# Reading an antibody interface one mutation at a time

The starting design was an antibody Fv modelled against a secreted protein from Sphingomonadales.

Target sequence: MSRAMNLALPEAEVKQICLSQGVSISAIEPLHSGGTRLICTTPAGAEEMRLRLRSHIIDGAVTRHRFYRPPGAQGGY

Starting design: VH: QVQLQESGPGLVKPSETLSLTCTVSGFSVSSYFLHWVRQAPGKGLEWLGVIFGNGETHYNTPFTSRLTISVDTSKNQFSLKLSSVTAADTAVYYCARGMSPVGDHWGQGTLVTVSS VL: EIVLTQSPDFQSVTPKEKVTITCRASQSVFIFLHWYQQKPDQSPKLLIKHISTSMSGIPSRFSGSGSGTDFTLTINSLEAEDAATYYCQQTDSNPITFGQGTKLEIK

Predicted complex (target, then binder):
């Protein structure tokens, strides 16, 4: 089971939903083609998010931003 | 400034194809989710479908055989074609965009009448 | 398909009063319930997304609440400019659906 998914939701909303559902995030980034790439820490967390966000899953190929670095990544705890 | 504008014929004959274009400014069609929604006179809103930045489309079930949504990135436009129209397809047609399946900016709408 | 049923269909209201509009979903829509305002001869305007998150520029008198299948849009002190038709929308499951609308008029 992949821990990654592409979602038709902004990054801030994906983060908020994961937090509210107790799902840990390994990596998250916005997509240049719109939406958000989410990588959950566990396969079980990813499965839960795929179920809850099923109508927001982007199935086709996506375009990622070159050289993306999330805000606060260097100093965040 | 984000703007969307629908354009196309206001009158379409029955059995023909309804064709509309949405011209956008202030954003790239390839980076947002783009919707078509219609509203029959005096009635509620009906979602027709969406096209994602990657070209992936999702259509409302009754329209899957008649509806095509497409994007032209070079013109920063997206379009709707609805084939085999009847009087029941008379409506105001809206284009909309969003960062999710929710429309956060809408066009002005254009009335399309299907009549002989 | 998820059916959204709004109540009431129509309400004539006095300025400065509190107005409550309800939306009931035929099954749970998680957090994916949204509210739109449509004034006469205008396109819909998104007011609130995800039950209770107000969009930028929306007056604070508009608020949303609810969970699961039962949702409410509240206008705490109605103003004349709020005369419009209000729609709920769900995006939890395809196809995306709207409620039938609630028309508010000023007395």
């Amino acid at each position: 089971m992949s821990r990654a998914m592409n979602l038709a939701l902004p990054e801030a909303e994906v983060k908020q939903i994961c937090l509210s559902q107790g799902v840990s995030i390994s990596a998250i980034e916005p997509l240049h083609s719109g939406g958000t790439r989410l990588i959950c820490t566990t396969p079980a967390g990813a499965e839960e998010m795929r179920l809850r966000l099923r109508s927001h899953i982007i199935d086709g190929a996506v375009t990622r931003h070159r050289f993306y670095r999330p805000p606060g990544a260097q100093g965040g705890y | 400034q984000v703007q969307l504008q629908e354009s196309g014929p206001g009158l379409v004959k029955p059995s023909e194809t309804l064709s509309l274009t949405c011209t956008v400014s202030g954003f790239s069609v390839s980076s947002y989710f783009l919707h078509w929604v219609r509203q029959a006179p005096g009635k509620g809103l009906e979602w027709l479908g969406v096209i994602f930045g990657n070209g992936e489309t999702h259509y409302n079930t009754p329209f899957t055989s008649r509806l095509t949504i497409s994007v032209d990135t070079s013109k920063n436009q997206f379009s709707l074609k609805l084939s085999s129209v009847t009087a029941a397809d008379t409506a105001v047609y809206y284009c909309a965009r969003g960062m999710s399946p929710v429309g956060d900016h809408w066009g002005q709408g254009t009335l399309v009448t299907v009549s002989s | 398909e998820i059916v959204l049923t709004q109540s009431p269909d129509f309400q004539s209201v006095t300025p400065k009063e509190k107005v409550t509009i309800t939306c009931r979903a035929s099954q749970s829509v998680f957090i994916f319930l949204h509210w739109y305002q449509q004034k006469p001869d205008q396109s819909p305007k998104l007011l609130i997304k995800h039950i209770s998150t107000s969009m930028s520029g929306i007056p604070s008198r508009f608020s949303g609440s609810g969970s699961g299948t039962d949702f409410t849009l509240t206008i705490n002190s109605l103003e004349a400019e709020d005369a419009a038709t209000y729609y709920c929308q769900q995006t939890d499951s395809n196809p995306i659906t709207f409620g039938q609308g609630t028309k508010l008029e000023i007395k």

Binder residues are marked HC (heavy chain) or LC (light chain) and numbered sequentially along each chain. HC F33 and F52 lay against target A8 and I58, while CDR-H3 touched target L9, P10 and H56. LC F30, I31 and F32 gathered around target I17, in a helix. Salt bridges joined LC K49 to target E13 and LC D92 to target R54.

All structures and binding changes here were computed, and none was measured in the lab. Each variant was built on and compared with the best design so far, called the template.

## 1. HC H58R

HC H58R, in CDR-H2, was predicted to be beneficial and became the template. Histidine had made no lasting contact, whereas the longer, positive arginine hydrogen-bonded to the backbone of target I57 and formed a salt bridge with target D59. That extra reach probably helped.

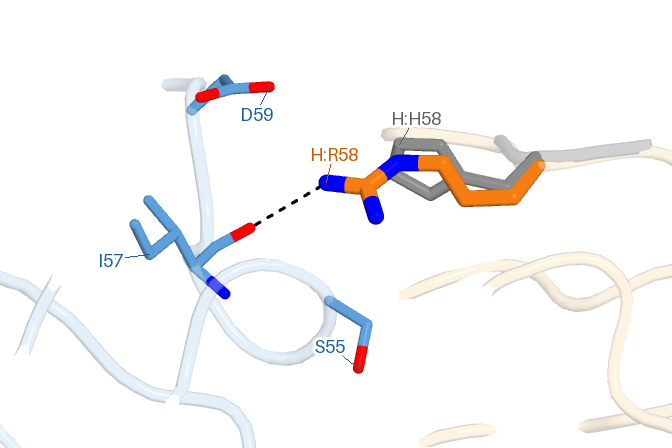
HC H58R with target S55, I57 and D59, showing the old side chain in gray, the new one in orange and the target's residues in blue. Each close-up shows one of several predicted models, with close polar atoms joined by dashes; the text counts only contacts that most of the models share.

## 2. HC S30L

In CDR-H1, HC S30L was predicted to be deleterious. Serine and leucine both only grazed target H32 and S33, so the contacts did not explain the drop.

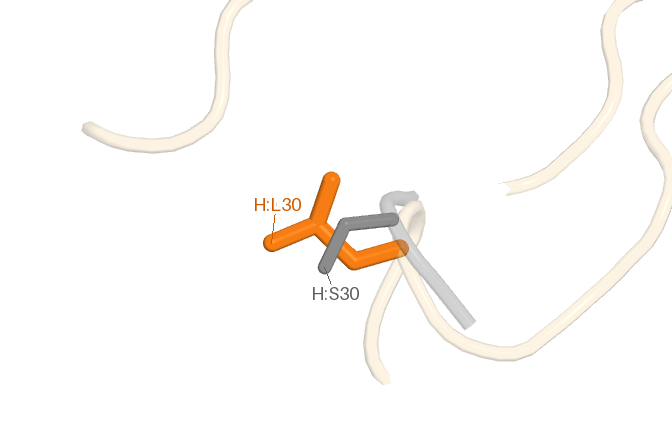
HC S30L, with no target residue near enough to be drawn.

## 3. HC F33W

The prediction for HC F33W, also in CDR-H1, was strongly deleterious. Phenylalanine had nestled against target A8, G34, G35's neighbouring strand region and I58, but tryptophan packed only on A8, and HC R58 lost its salt bridge. The larger ring probably fitted poorly so near the target's backbone.

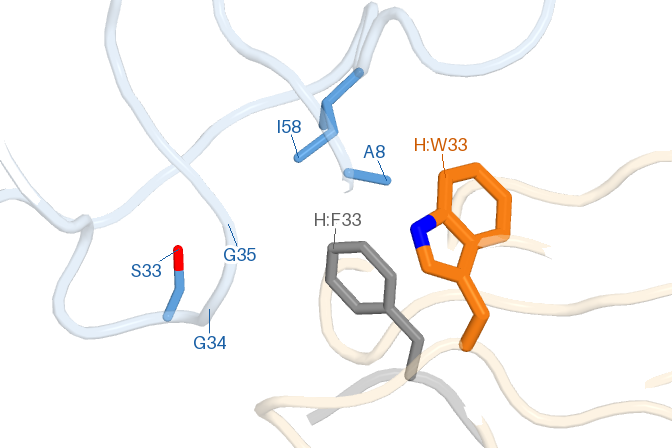
HC F33W beside target A8, G34, G35 and I58.

## 4. HC S100N

The CDR-H3 mutation HC S100N was predicted to be deleterious. Asparagine rested on target L9, which serine had only brushed, but LC D92 and S93 lost their polar contacts with target R54. The added bulk may have shifted how the antibody sat.

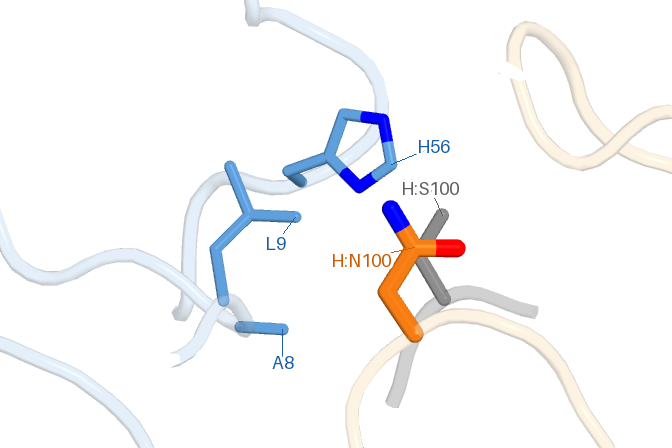
HC S100N with target A8, L9 and H56.

## 5. HC F52S

A strongly deleterious effect was predicted for HC F52S in CDR-H2. The ring had covered target I58, and with serine the antibody could not be placed reliably. A small polar side chain was probably a poor partner for that hydrophobic residue.

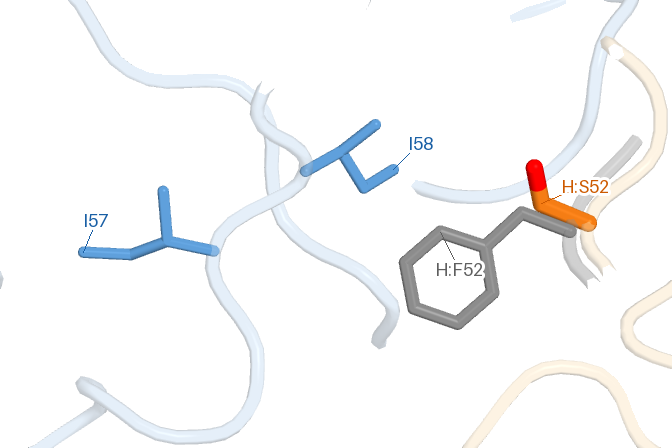
HC F52S laid onto the template's pose, near target I57 and I58.

## 6. HC N54Y

HC N54Y, in the same loop, was predicted to be highly deleterious. Asparagine's hydrogen bond to the backbone of target A61 gave way to tyrosine packing against target S33 and A61, while HC F33, R58 and M99 lost contacts. This exposed backbone seemed better served by a compact polar group.

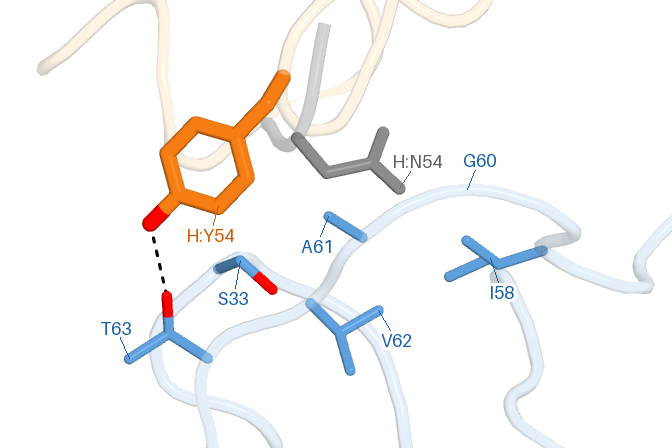
HC N54Y among target S33, G60, A61 and V62.

## 7. HC E56K

Reversing a CDR-H2 charge with HC E56K was predicted to be neutral, so the template stood. Glutamate had hydrogen-bonded to the backbone of target D59 and G60, despite D59's like charge. Lysine hardly reached either, and HC R58 lost its salt bridge. Relief of repulsion and a new bond from HC N54 to the target D59 backbone may have offset those losses.

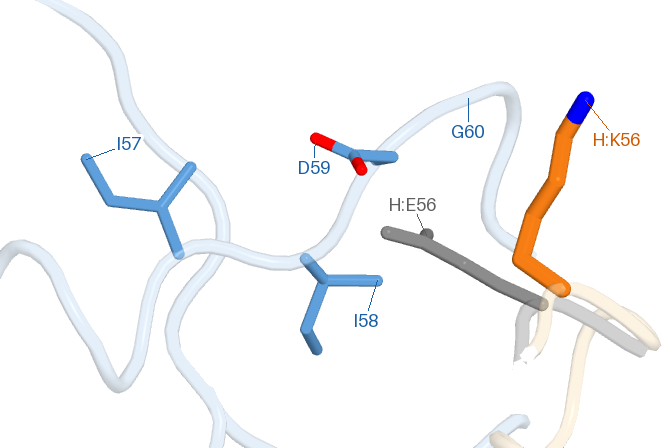
HC E56K alongside target I57, I58, D59 and G60.

## 8. HC R58N

HC R58N was predicted to be strongly deleterious. Arginine had linked CDR-H2 to target I57 and D59, and the shorter, uncharged asparagine probably could not span that gap. The variant's placement was too uncertain to confirm this.

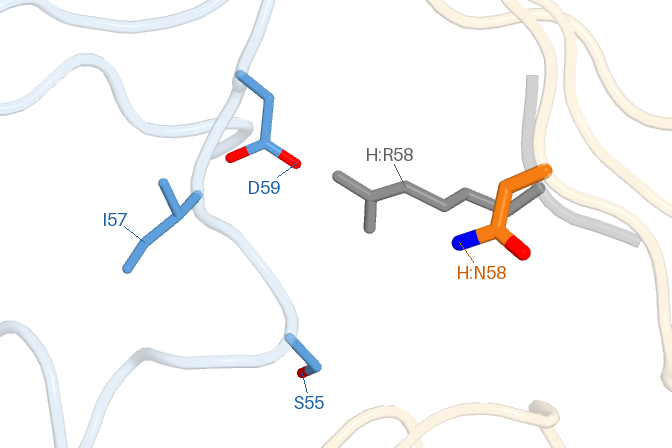
HC R58N superimposed on the template's pose, with target S55, I57 and D59.

## 9. LC F30S

In CDR-L1, LC F30S was predicted to be severely deleterious. Phenylalanine had lain across target I17, Q21 and R52, whereas serine held no stable contact. This helical surface appeared to need a broad nonpolar side chain.

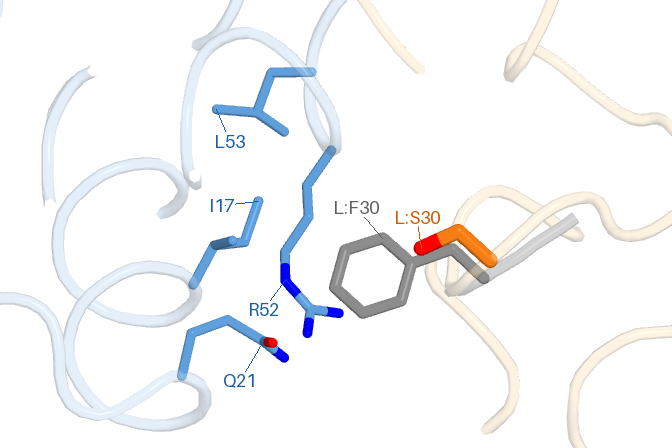
LC F30S facing target I17, Q21, R52 and L53.

## 10. HC M99D

HC M99D, in CDR-H3, was predicted to be beneficial and was carried forward. Methionine had touched target A8, L9, P10, G34 and G35. Aspartate kept only P10 and sat near the like charge of target E13. The gain may have come from its neighbours, as HC F33, S100 and P101 picked up packing against target G35, L9 and H56, respectively.

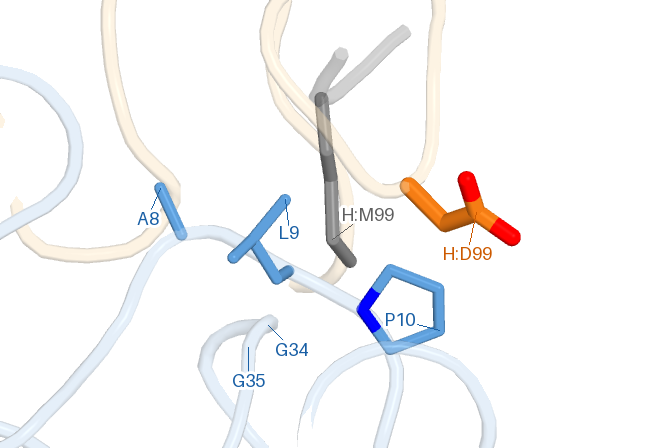
HC M99D with target A8, L9, P10, G34 and G35.

## 11. HC F33Y

Adding a hydroxyl through HC F33Y was predicted to be strongly deleterious. Tyrosine hydrogen-bonded to the backbone of target G34 and G35 but gave up packing on them and on target I58, and HC R58 lost its salt bridge. As with tryptophan, the result suggested that this site preferred phenylalanine's close fit.

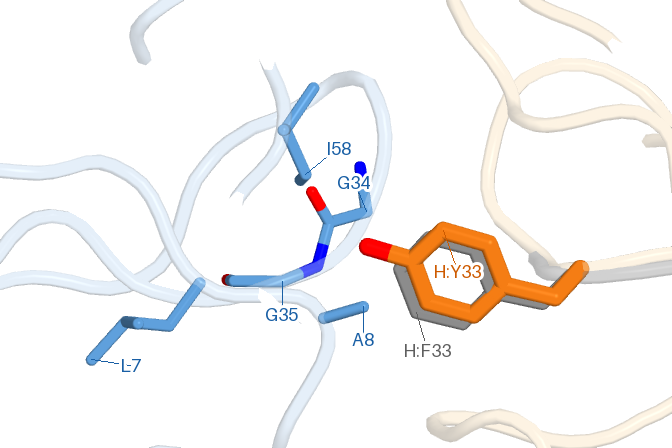
HC F33Y beside target L7, A8, G34, G35 and I58.

## 12. LC D92Q

For LC D92Q in CDR-L3, the prediction was highly deleterious. Aspartate had formed a salt bridge with target R54 and, through its own backbone, a hydrogen bond to target S55. Glutamine gave no dependable model of the complex, leaving it unclear whether lost charge or added length was responsible.

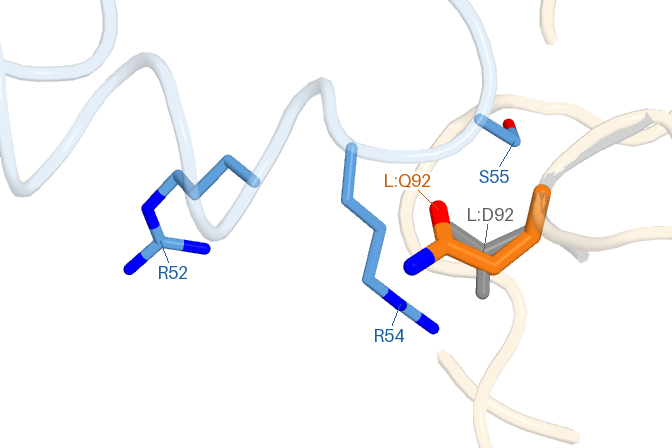
LC D92Q laid onto the template's pose, near target R52, R54 and S55.

## 13. HC P101L

HC P101L was predicted to be beneficial, and this CDR-H3 mutation joined the template. Leucine touched target A8 and H56, just as proline had, while HC R58 lost its salt bridge with target D59. The contacts did not explain the gain, though leucine may have filled the space better or relaxed the loop.

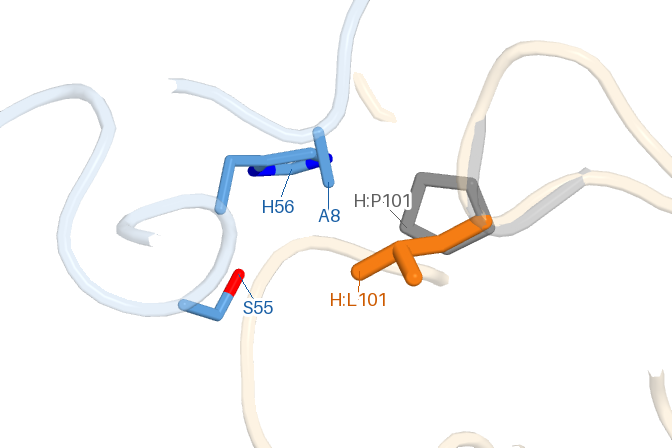
HC P101L with target A8, S55 and H56.

## 14. LC D92A

LC D92A was predicted to be neutral and was not kept. Alanine lost the salt bridge with target R54 but preserved the backbone hydrogen bond to target S55. The charge therefore looked dispensable in this template, hinting that glutamine's earlier problem had been size or shape.

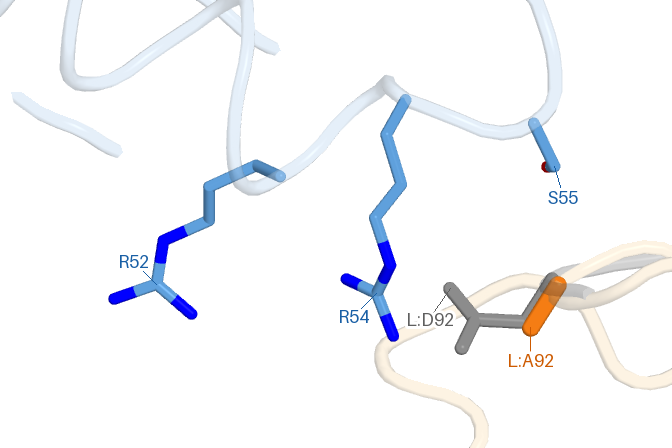
LC D92A next to target R52, R54 and S55.

## 15. LC S93I

A neutral effect was predicted for LC S93I in CDR-L3, leaving the template unchanged. Serine had only skimmed target R54 and S55. Isoleucine leaned on R54, but that extra packing apparently added little.

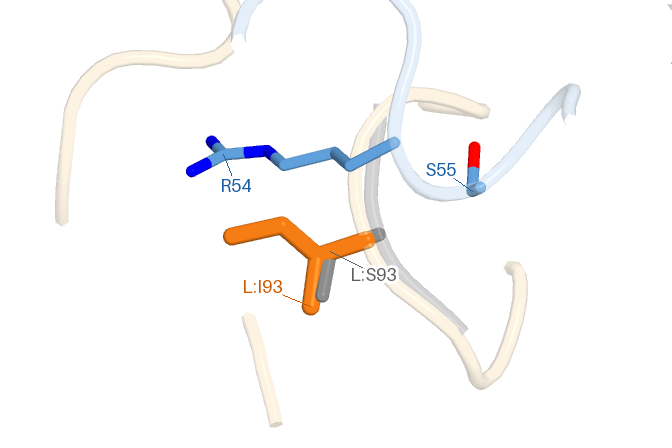
LC S93I with target R54 and S55.

## 16. HC S100K

HC S100K was predicted to be strongly deleterious. Serine had sat against target L9, and with lysine no trustworthy bound arrangement emerged. Together with the asparagine variant, this suggested limited room at this point in CDR-H3.

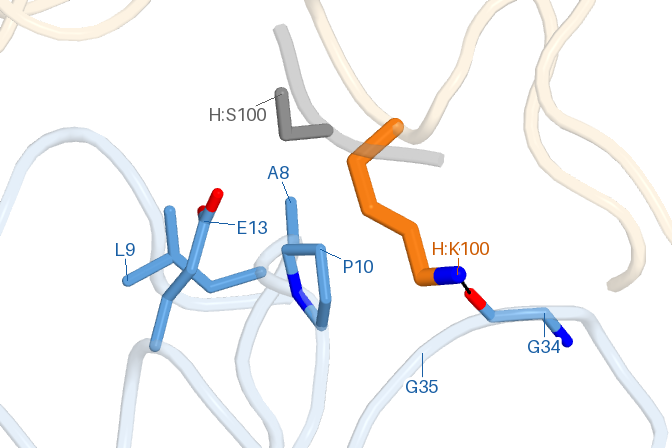
HC S100K superimposed on the template's pose, with target A8, L9, P10 and E13.

## What the predictions favored

The best design combined HC H58R, M99D and P101L. It had a confidently modelled interface and was predicted to bind far better than the start.

Final design: VH: QVQLQESGPGLVKPSETLSLTCTVSGFSVSSYFLHWVRQAPGKGLEWLGVIFGNGETRYNTPFTSRLTISVDTSKNQFSLKLSSVTAADTAVYYCARGDSLVGDHWGQGTLVTVSS VL: EIVLTQSPDFQSVTPKEKVTITCRASQSVFIFLHWYQQKPDQSPKLLIKHISTSMSGIPSRFSGSGSGTDFTLTINSLEAEDAATYYCQQTDSNPITFGQGTKLEIK

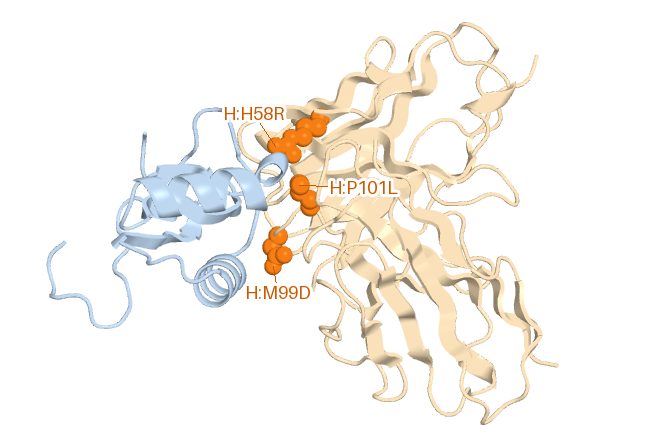
The final complex, with the target in pale blue, the binder in pale orange and the mutated side chains as orange spheres.

The predictions favored phenylalanine at HC 33, HC 52 and LC 30, covering the target around A8, I58 and I17. Along the target loop from I57 to A61, they favored backbone hydrogen bonds from a compact HC N54 and a long HC R58. In the final design that arginine bonded to the backbone of target S55 and I57, without its earlier salt bridge. CDR-H3 did best with aspartate at HC 99, a small serine at HC 100 and a hydrophobic leucine at HC 101.

The changes to avoid were serine in place of HC F52 or LC F30, larger rings at HC 33, asparagine at HC 58, and added bulk at HC 30, HC 54, HC 100 or LC 92. Reversing the charge at HC 56 or trimming LC 92 to alanine made little predicted difference, suggesting that this target rewarded a close fit more consistently than matched charges.